# Fitting a minibinder to an efflux adaptor subunit

The target is the periplasmic adaptor subunit of an RND efflux transporter from Prosthecochloris, or possibly one domain of it. The site is a set of strands and their neighbouring loops, with hydrophobic and charged side chains intermixed.

Target sequence: MAVSFCLVLGACHGGGESLPSAAHDVVRAETDGVAEALQVVRPGGEDVIAVPSSAVFMRGQLEGLQVLGPDGAMSVRWVRTGSEMDGTVAVLSGLDAGEIVVVPYDPSLEEGDLVTPKQ

Starting binder, 84 residues: QREARFKFSGEEELEFMKRMLRTFEYAEEKGLDLGPDYKKIKRKVLKLLKEFEKNGSFDISEEDLDAMLRKYNEVERAIEKARQ

Predicted starting complex, target first:
């Protein structure tokens, strides 16, 4: 029987929607600013990655950052933070030095938006 | 004071866990090297997701959350490197 178009359905659906970036509708957006995550040594000698405190937002118990990839695509990064000092907060896990975060947190941005800083 | 570490019960937390799992599975499908601890971490993610779906919440220790976040970051970087 050659009504085999059950085979033509192509089980290829699985690849497209699981791409972590660029696979969805792209919205271009501007944000007020960005900051680079900096490796800093705090008073007392503790070596931490720090971001401006205003970059961090809460969703329930989750702490998040809006991280920009090399192409400007924003993704929400689930992080754990430590102490705040002088307007910055330590990021204890979930972020590497040199990554770019949106500052301040911008609730109008969505995952995958291509983000450029204003000026 | 004993905070039950991090109790997660919100829809955003659930969707983030599901996204993490899909990202892991994408990386597996691409044959990326995910490290020797990957299987243990994925198993824990699956367990927590099942607990959330069953109970409406889960608790996660600080150590497990840190390991999970580190692995997720590693896997995302491996995917990005492989696309170049």
């Amino acid at each position: 029987m050659a009504v085999s178009f059950c085979l033509v359905l192509g089980a290829c659906h699985g690849g497209g929607e699981s791409l972590p970036s660029a696979a969805h509708d792209v919205v271009r957006a501007e944000t007020d600013g960005v900051a680079e995550a900096l490796q800093v040594v705090r008073p007392g000698g503790e070596d931490v990655i720090a971001v401006p405190s205003s970059a961090v937002f809460m969703r329930g118990q989750l702490e998040g950052l809006q991280v920009l990839g090399p192409d400007g695509a924003m993704s929400v990064r689930w992080v754990r933070t430590g102490s705040e000092m002088d307007g910055t907060v330590a990021v204890l896990s979930g972020l590497d030095a040199g990554e770019i975060v949106v500052v301040p947190y911008d609730p109008s941005l969505e995952e995958g938006d291509l983000v450029t800083p204003k000026q | 004071q004993r905070e039950a570490r991090f109790k997660f019960s919100g829809e955003e937390e659930l969707e983030f866990m599901k996204r993490m799992l899909r990202t892991f599975e994408y990386a597996e499908e691409k044959g990326l090297d995910l490290g020797p601890d990957y299987k243990k971490i994925k198993r824990k993610v699956l367990k927590l997701l099942k607990e959330f779906e069953k109970n409406g919440s889960f608790d996660i220790s600080e150590e497990d959350l840190d390991a999970m976040l580190r692995k997720y970051n590693e896997v995302e970087r491996a995917i990005e490197k492989a696309r170049q």

All structures and binding outcomes here are computed predictions, with no laboratory measurement behind them. Each step edits the best design so far, the incumbent, and is compared with it. Edits are always to the binder.

## Step 1: Glu13Ser

Glu13Ser falls in helix 1. The starting design cannot be placed reliably on the target, so Glu13 has no assignable contacts. The variant shows improved predicted binding and becomes the incumbent. Ser13 hydrogen-bonds to target Gln61, and a small, neutral side chain probably fits there more easily than a long carboxylate.

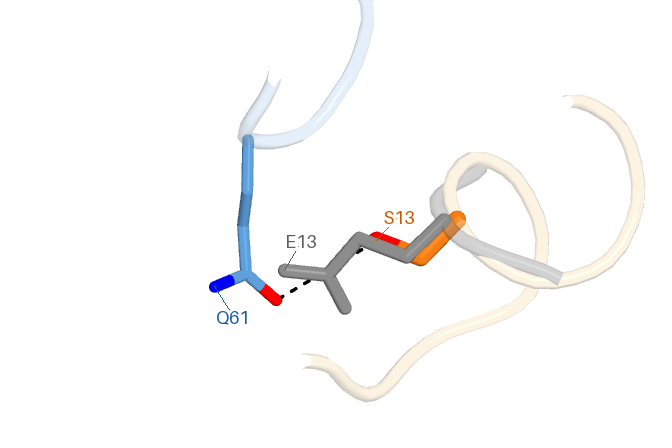
Glu13Ser beside target Gln61, with the old side chain gray, the new one orange and the target residue blue. Here and below, any dashes link polar atoms that lie close in one sampled model; the text counts only contacts that most of the models share.

## Step 2: Thr23Phe

Thr23Phe replaces a helix 1 residue that makes no consistent target contact. The predicted effect is negligible, and the incumbent stays. Phe23 finds no lasting partner either, so the ring seems to have nothing to bury against. The binder shifts, and its Phe6 leaves target Arg80.

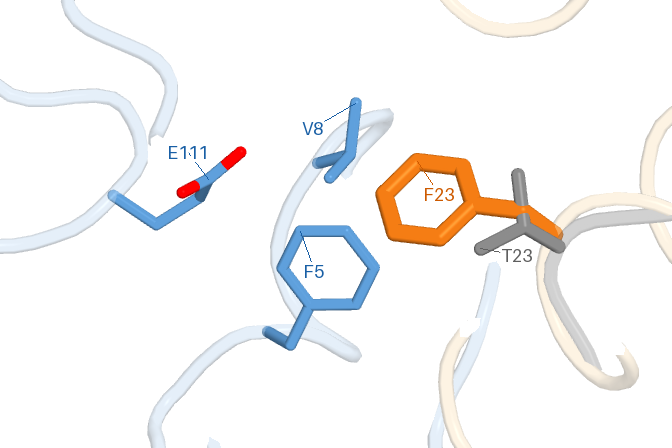
Thr23Phe, with target Phe5, Val8 and Glu111.

## Step 3: Phe8His and Gln84Met

Phe8His alters a strand 1 ring lying against target Gln61 and Leu62, while Gln84Met alters the unengaged C-terminus. Modelling suggests far poorer binding, and the pair is dropped. No reliable complex emerges. I suspect the polar histidine is a poor partner for target Leu62, though the edits are not tested separately.

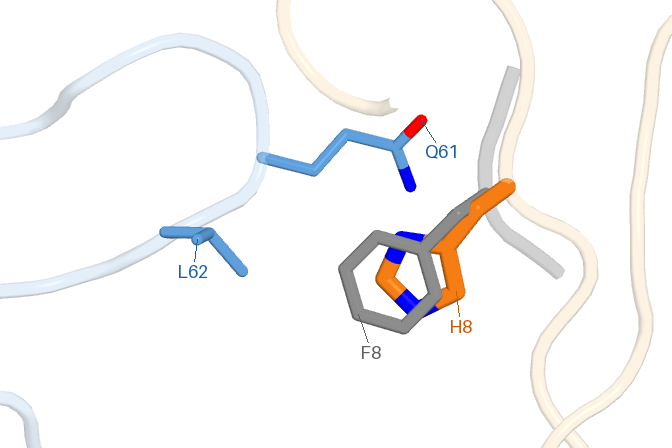
Phe8His laid onto the incumbent's pose, with target Gln61 and Leu62.

## Step 4: Glu12Ala, Tyr72Phe and Arg77Asn

Glu12Ala removes a helix 1 side chain that touches target Gly60 and hydrogen-bonds to its backbone. In helix 3, Tyr72Phe changes a ring resting on target Trp78, and Arg77Asn removes a positive charge near the target's own Arg77. The variant shows reduced predicted binding and is set aside.

In the shifted complex, Phe72 still meets target Trp78, but Ala12 only grazes target Gly60 and Asn77 has no regular partner. The lost hydrogen bond may outweigh any relief of repulsion.

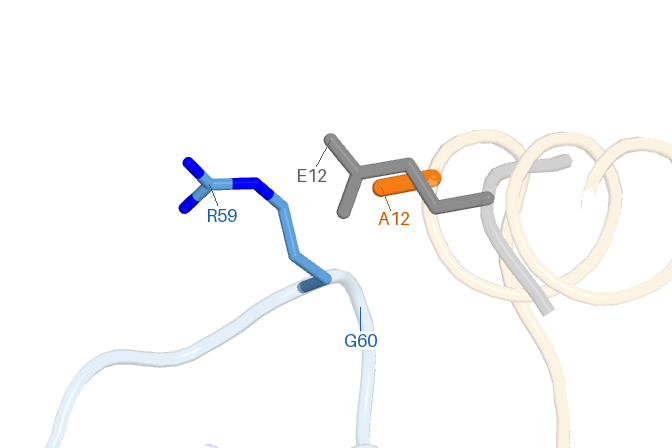
Glu12Ala, with target Arg59 and Gly60.

## Step 5: Lys7Ile, Phe8Tyr and Glu12Lys

Lys7Ile changes a strand 1 residue whose backbone bonds to target Gln61. Phe8Tyr changes the ring against target Gln61 and Leu62, and Glu12Lys reverses the charge beside target Gly60. The prediction is unfavorable, so the incumbent stands.

Ile7 and Tyr8 preserve the strand's contacts, while Lys12 touches target Gly60 without the hydrogen bond, again a plausible cost. The binder also moves, pairing its Arg77 with target Glu99 but bringing its Glu76 near the like-charged target Glu111.

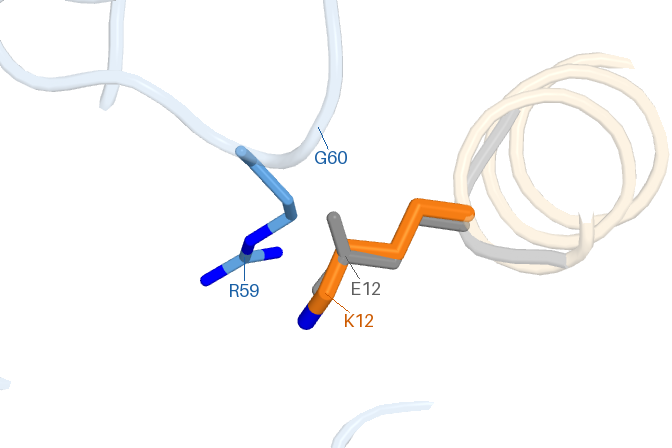
Glu12Lys, with target Arg59 and Gly60.

## Step 6: Gly10Tyr and Glu76Lys

Gly10Tyr adds a ring at an unengaged loop position, and Glu76Lys replaces a helix 3 residue hydrogen-bonded to target Trp78. Modelling suggests poorer binding, and neither is kept.

Tyr10 lies against target Gly60 and Gln61, its backbone bonding to the latter. Lys76 bonds to the backbone of target Val76 and forms a salt bridge with target Glu17, which binder Arg19 and Tyr72 also reach as the pose shifts. Binder Glu12 loses its bond to target Gly60, but with so much gained, the contacts do not readily explain the result.

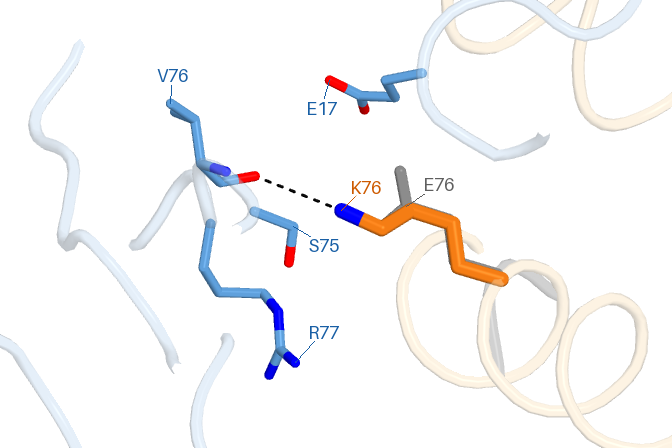
Glu76Lys, with target Glu17, Ser75, Val76 and Arg77.

## Step 7: Glu76Arg

Glu76Arg, alone, replaces the same glutamate bonded to target Trp78. The variant shows essentially unchanged predicted binding and is not adopted. With the binder repositioned, Arg76 bonds to the backbone of target Val76 and forms a salt bridge with target Glu111. This looks like an even trade, as exposed ion pairs often are.

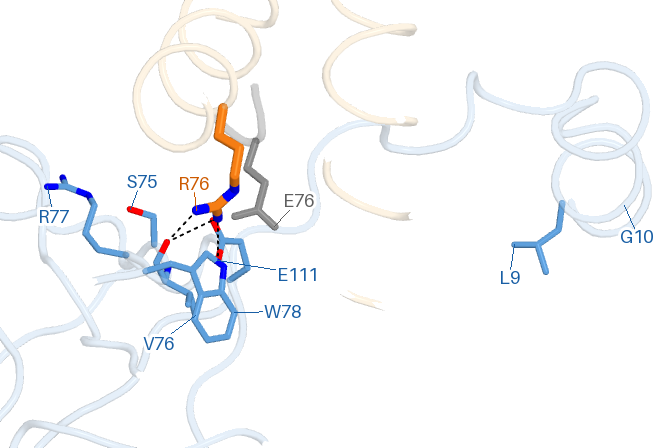
Glu76Arg, with target residues including Val76, Arg77, Trp78 and Glu111.

## Step 8: Glu76Gln

Glu76Gln turns that partner of target Trp78 into a neutral amide of similar size. The prediction is favorable, giving a new incumbent.

Gln76 hydrogen-bonds to target Arg77. As the binder resettles, its Leu69 meets target Trp78, and its Asn73 trades a bond to that tryptophan's backbone for bonds to target Arg77 and the Gly94 backbone. Binder Glu12 no longer leans on target Gly60. The gain may owe as much to this reseating of helix 3 as to the amide's own bond.

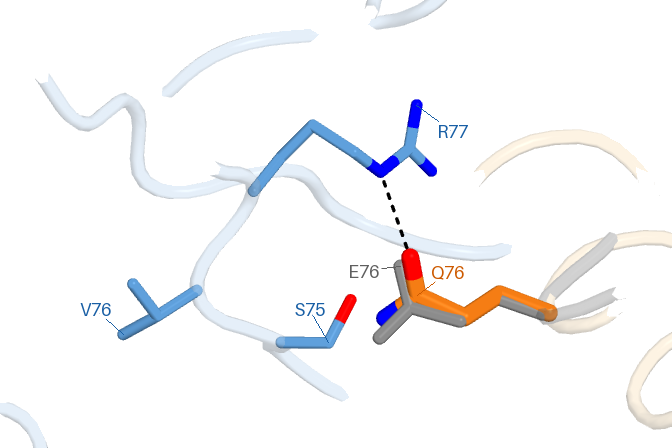
Glu76Gln, with target Ser75, Val76 and Arg77.

## Step 9: Gly10Glu, Asn73Ala and Gln76Glu

Gly10Glu gives the idle loop position a side chain. Asn73Ala trims a helix 3 residue bonded to target Arg77, Glu99 and the Gly94 backbone, and Gln76Glu reverts the amide bonded to target Arg77. Modelling suggests far better binding, and all three carry forward.

Glu10 lies along target Gly60 and Gln61, bonding to the latter's backbone. Ala73 nestles against target Arg77 and Gly94, and Glu76 forms a salt bridge with that arginine, despite nearby target Glu111. The pose changes, bringing binder Phe8 and Leu65 onto target Trp78 and letting binder Arg19 bond to the backbone of target Val76. Alanine may let the helix sit closer while Glu10 secures the loop, but no edit can be credited alone.

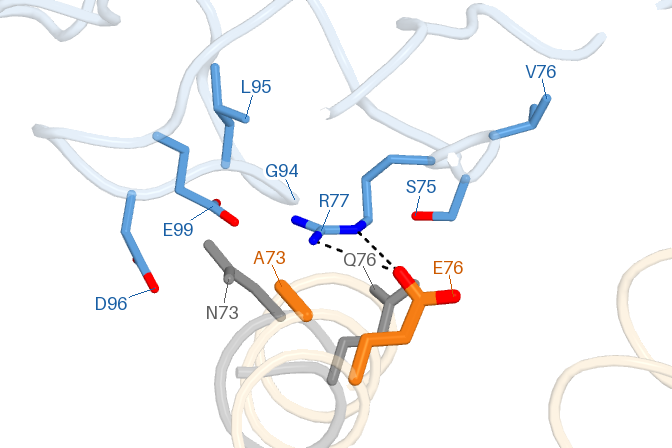
Asn73Ala and Gln76Glu, with target residues including Val76, Arg77, Gly94 and Glu99.

## Step 10: Phe6Asn, Ser13Val and Leu69Phe

Phe6Asn takes a strand 1 ring off target Arg80, and Ser13Val changes a residue now just brushing target Gln61 and Leu62. Leu69Phe enlarges a helix 3 side chain seated among target Trp78, Val79 and Ser93. The variant shows greatly reduced predicted binding and is discarded. It has no dependable placement. Crowding at binder position 69 is a reasonable guess, though either other edit could contribute.

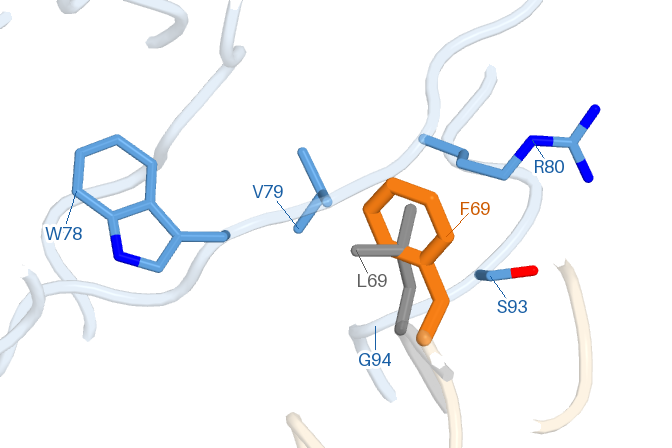
Leu69Phe, with target Trp78, Val79, Arg80, Ser93 and Gly94.

## Step 11: Ser9Ala, Glu62Lys and Arg77Asp

Ser9Ala changes a loop residue whose backbone bonds to target Gln61. Glu62Lys and Arg77Asp reverse helix 3 charges that pair with target Arg80 and Asp96, respectively. The prediction is strongly unfavorable, and the incumbent remains. No convincing complex forms, probably because both salt bridges would become repulsions.

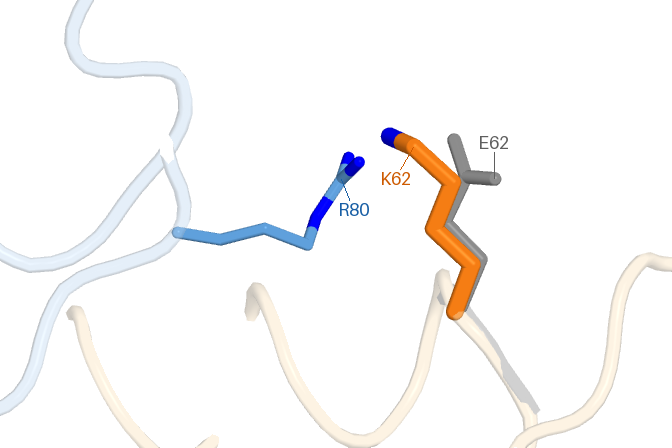
Glu62Lys laid onto the incumbent's pose, with target Arg80.

## Step 12: Lys7Asp and Glu10Asn

Lys7Asp reverses a charge where the binder's backbone bonds to target Gln61, and Glu10Asn shortens the side chain lying along target Gly60 and Gln61. Modelling suggests poorer binding, so both are dropped.

Asp7 retains the backbone bond. Asn10 still touches target Gln61, now bonding through its own backbone, but misses target Gly60. Lost reach may matter, as may the charge reversal on the strand.

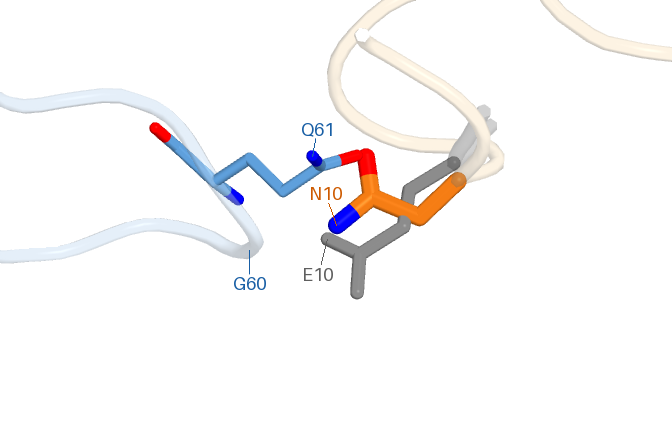
Glu10Asn, with target Gly60 and Gln61.

## Step 13: Phe16Ile, Glu62Gln and Leu69Ala

Phe16Ile replaces a helix 1 ring covering target Leu62 and Trp78. Glu62Gln neutralizes the partner of target Arg80, and Leu69Ala shrinks the residue against target Trp78, Val79 and Ser93. The variant shows sharply reduced predicted binding and is rejected. Its position on the target is uncertain. Thinning the hydrophobic centre while removing a salt bridge probably costs too much at once.

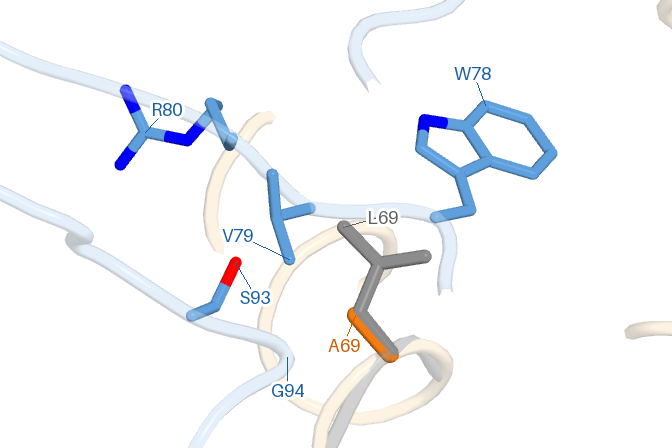
Leu69Ala laid onto the incumbent's pose, with target Trp78, Val79, Arg80, Ser93 and Gly94.

## Step 14: Phe16Met, Glu76Gln and Glu80Ala

Phe16Met changes the same ring over target Leu62 and Trp78. In helix 3, Glu76Gln neutralizes the residue near target Arg77 and Glu111, and Glu80Ala shortens one touching target Pro70. The prediction is favorable, and this becomes the incumbent.

Met16 keeps both hydrophobic partners, Gln76 bonds to target Arg77 and the Val76 backbone, and Ala80 scarcely reaches target Pro70. The binder shifts so that its Gln84 meets that proline and its Arg77 approaches target Arg77. Binder Tyr72 loses contact with the target arginine, and binder Arg19 releases target Val76 and Glu111. Glutamine plausibly helps by hydrogen-bonding without repelling target Glu111, although step 9 shows that glutamate can also serve.

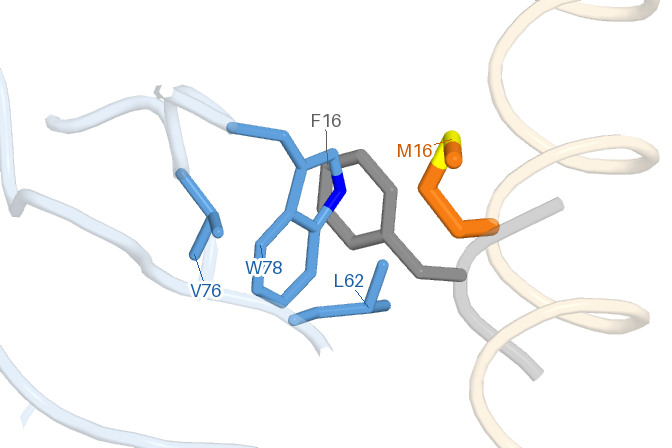
Phe16Met, with target Leu62, Val76 and Trp78.

## Step 15: Leu65Trp and Arg70Asn

Leu65Trp and Arg70Asn change helix 3 residues with only glancing contacts, the first to target Arg80 and the second to target Ser93 and Gly94. Modelling suggests better binding, and both are kept.

Trp65 reaches target Leu62, while Asn70 sits against target Ser93 and bonds to the backbone of target Gly94. The indole probably extends the hydrophobic patch, and the short amide seems to match the distance to the loop. Their separate shares are unknown.

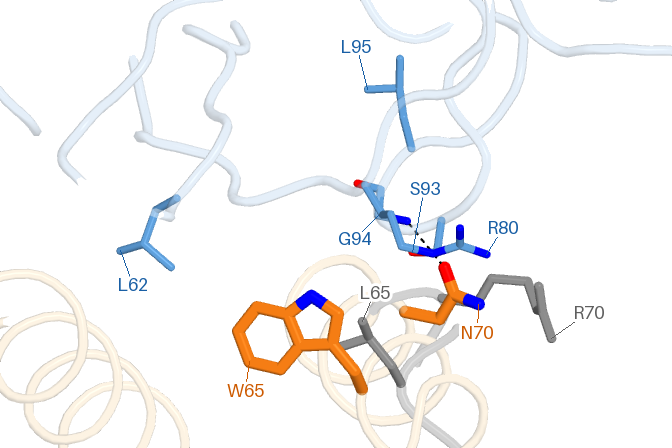
Arg70Asn and Leu65Trp, with target Leu62, Arg80, Ser93, Gly94 and Leu95.

## Step 16: Glu10Leu, Tyr26Val and Arg77Leu

Glu10Leu removes the carboxylate bonded to the backbone of target Gln61, and Tyr26Val takes a helix 1 ring off target Pro20. Arg77Leu replaces a residue that bridges target Asp96 and Glu99 while lying near target Arg77. The variant shows much reduced predicted binding and is not kept. It cannot be placed with confidence. Leucine can make none of those polar bonds, a likely cost alongside the lost ring.

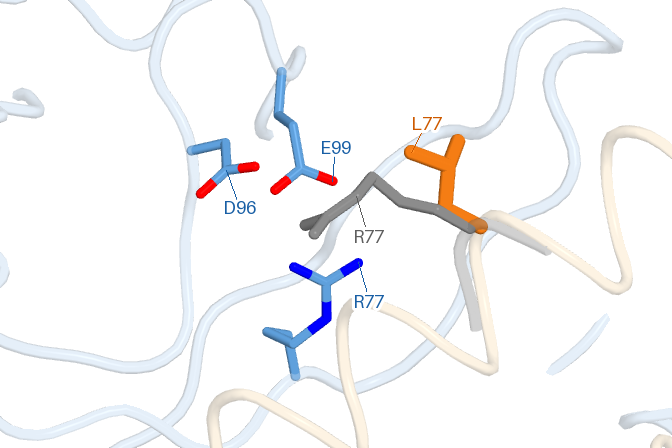
Arg77Leu laid onto the incumbent's pose, with target Arg77, Asp96 and Glu99.

## The best design and what the target wants

The step 15 design is the best overall, with a confidently modelled interface and far better predicted binding than the start. It carries Gly10Glu, Glu13Ser, Phe16Met, Leu65Trp, Arg70Asn, Asn73Ala, Glu76Gln and Glu80Ala.

Final binder: QREARFKFSEEESLEMMKRMLRTFEYAEEKGLDLGPDYKKIKRKVLKLLKEFEKNGSFDISEEDWDAMLNKYAEVQRAIAKARQ

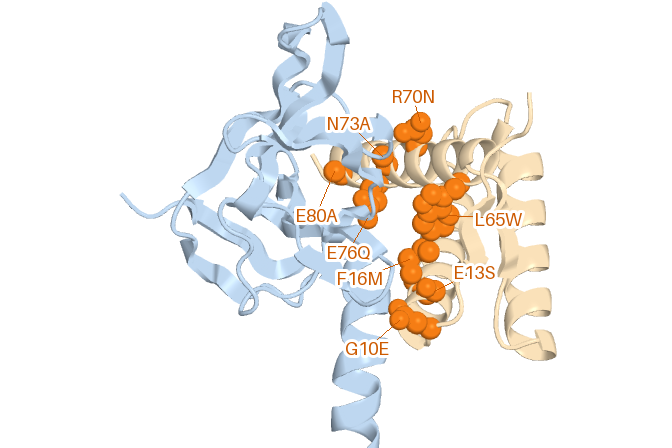
The final complex, with the target pale blue, the binder pale orange and side chains that differ from the start as orange spheres.

Because most edits come in groups, the preferences at individual positions are largely inferred. The predictions favor a hydrophobic centre over target Leu62 and Trp78, built from binder Phe8, Met16, Trp65, Leu69 and Tyr72. Phenylalanine also serves at binder position 16, while leucine looks the best size at 69. Beside this centre, the backbones of binder residues 7 and 9 hold target Gln61, supported by a long, polar Glu10, with a small serine favored at 13.

Along helix 3, the predictions favor asparagine at 70 and alanine at 73 against target Gly94, and a hydrogen-bonding glutamine at 76. Complementary charges complete the interface: binder Glu62 and Asp66 meet target Arg80, which binder Phe6 also covers, binder Arg77 meets target Asp96 and Glu99, and binder Arg83 meets target Asp71. The changes to avoid, on these predictions, are removing or reversing the binder's charges at 12, 62 and 77, putting histidine at 8 or asparagine at 6, resizing Leu69, and replacing Glu10 with a shorter or nonpolar side chain.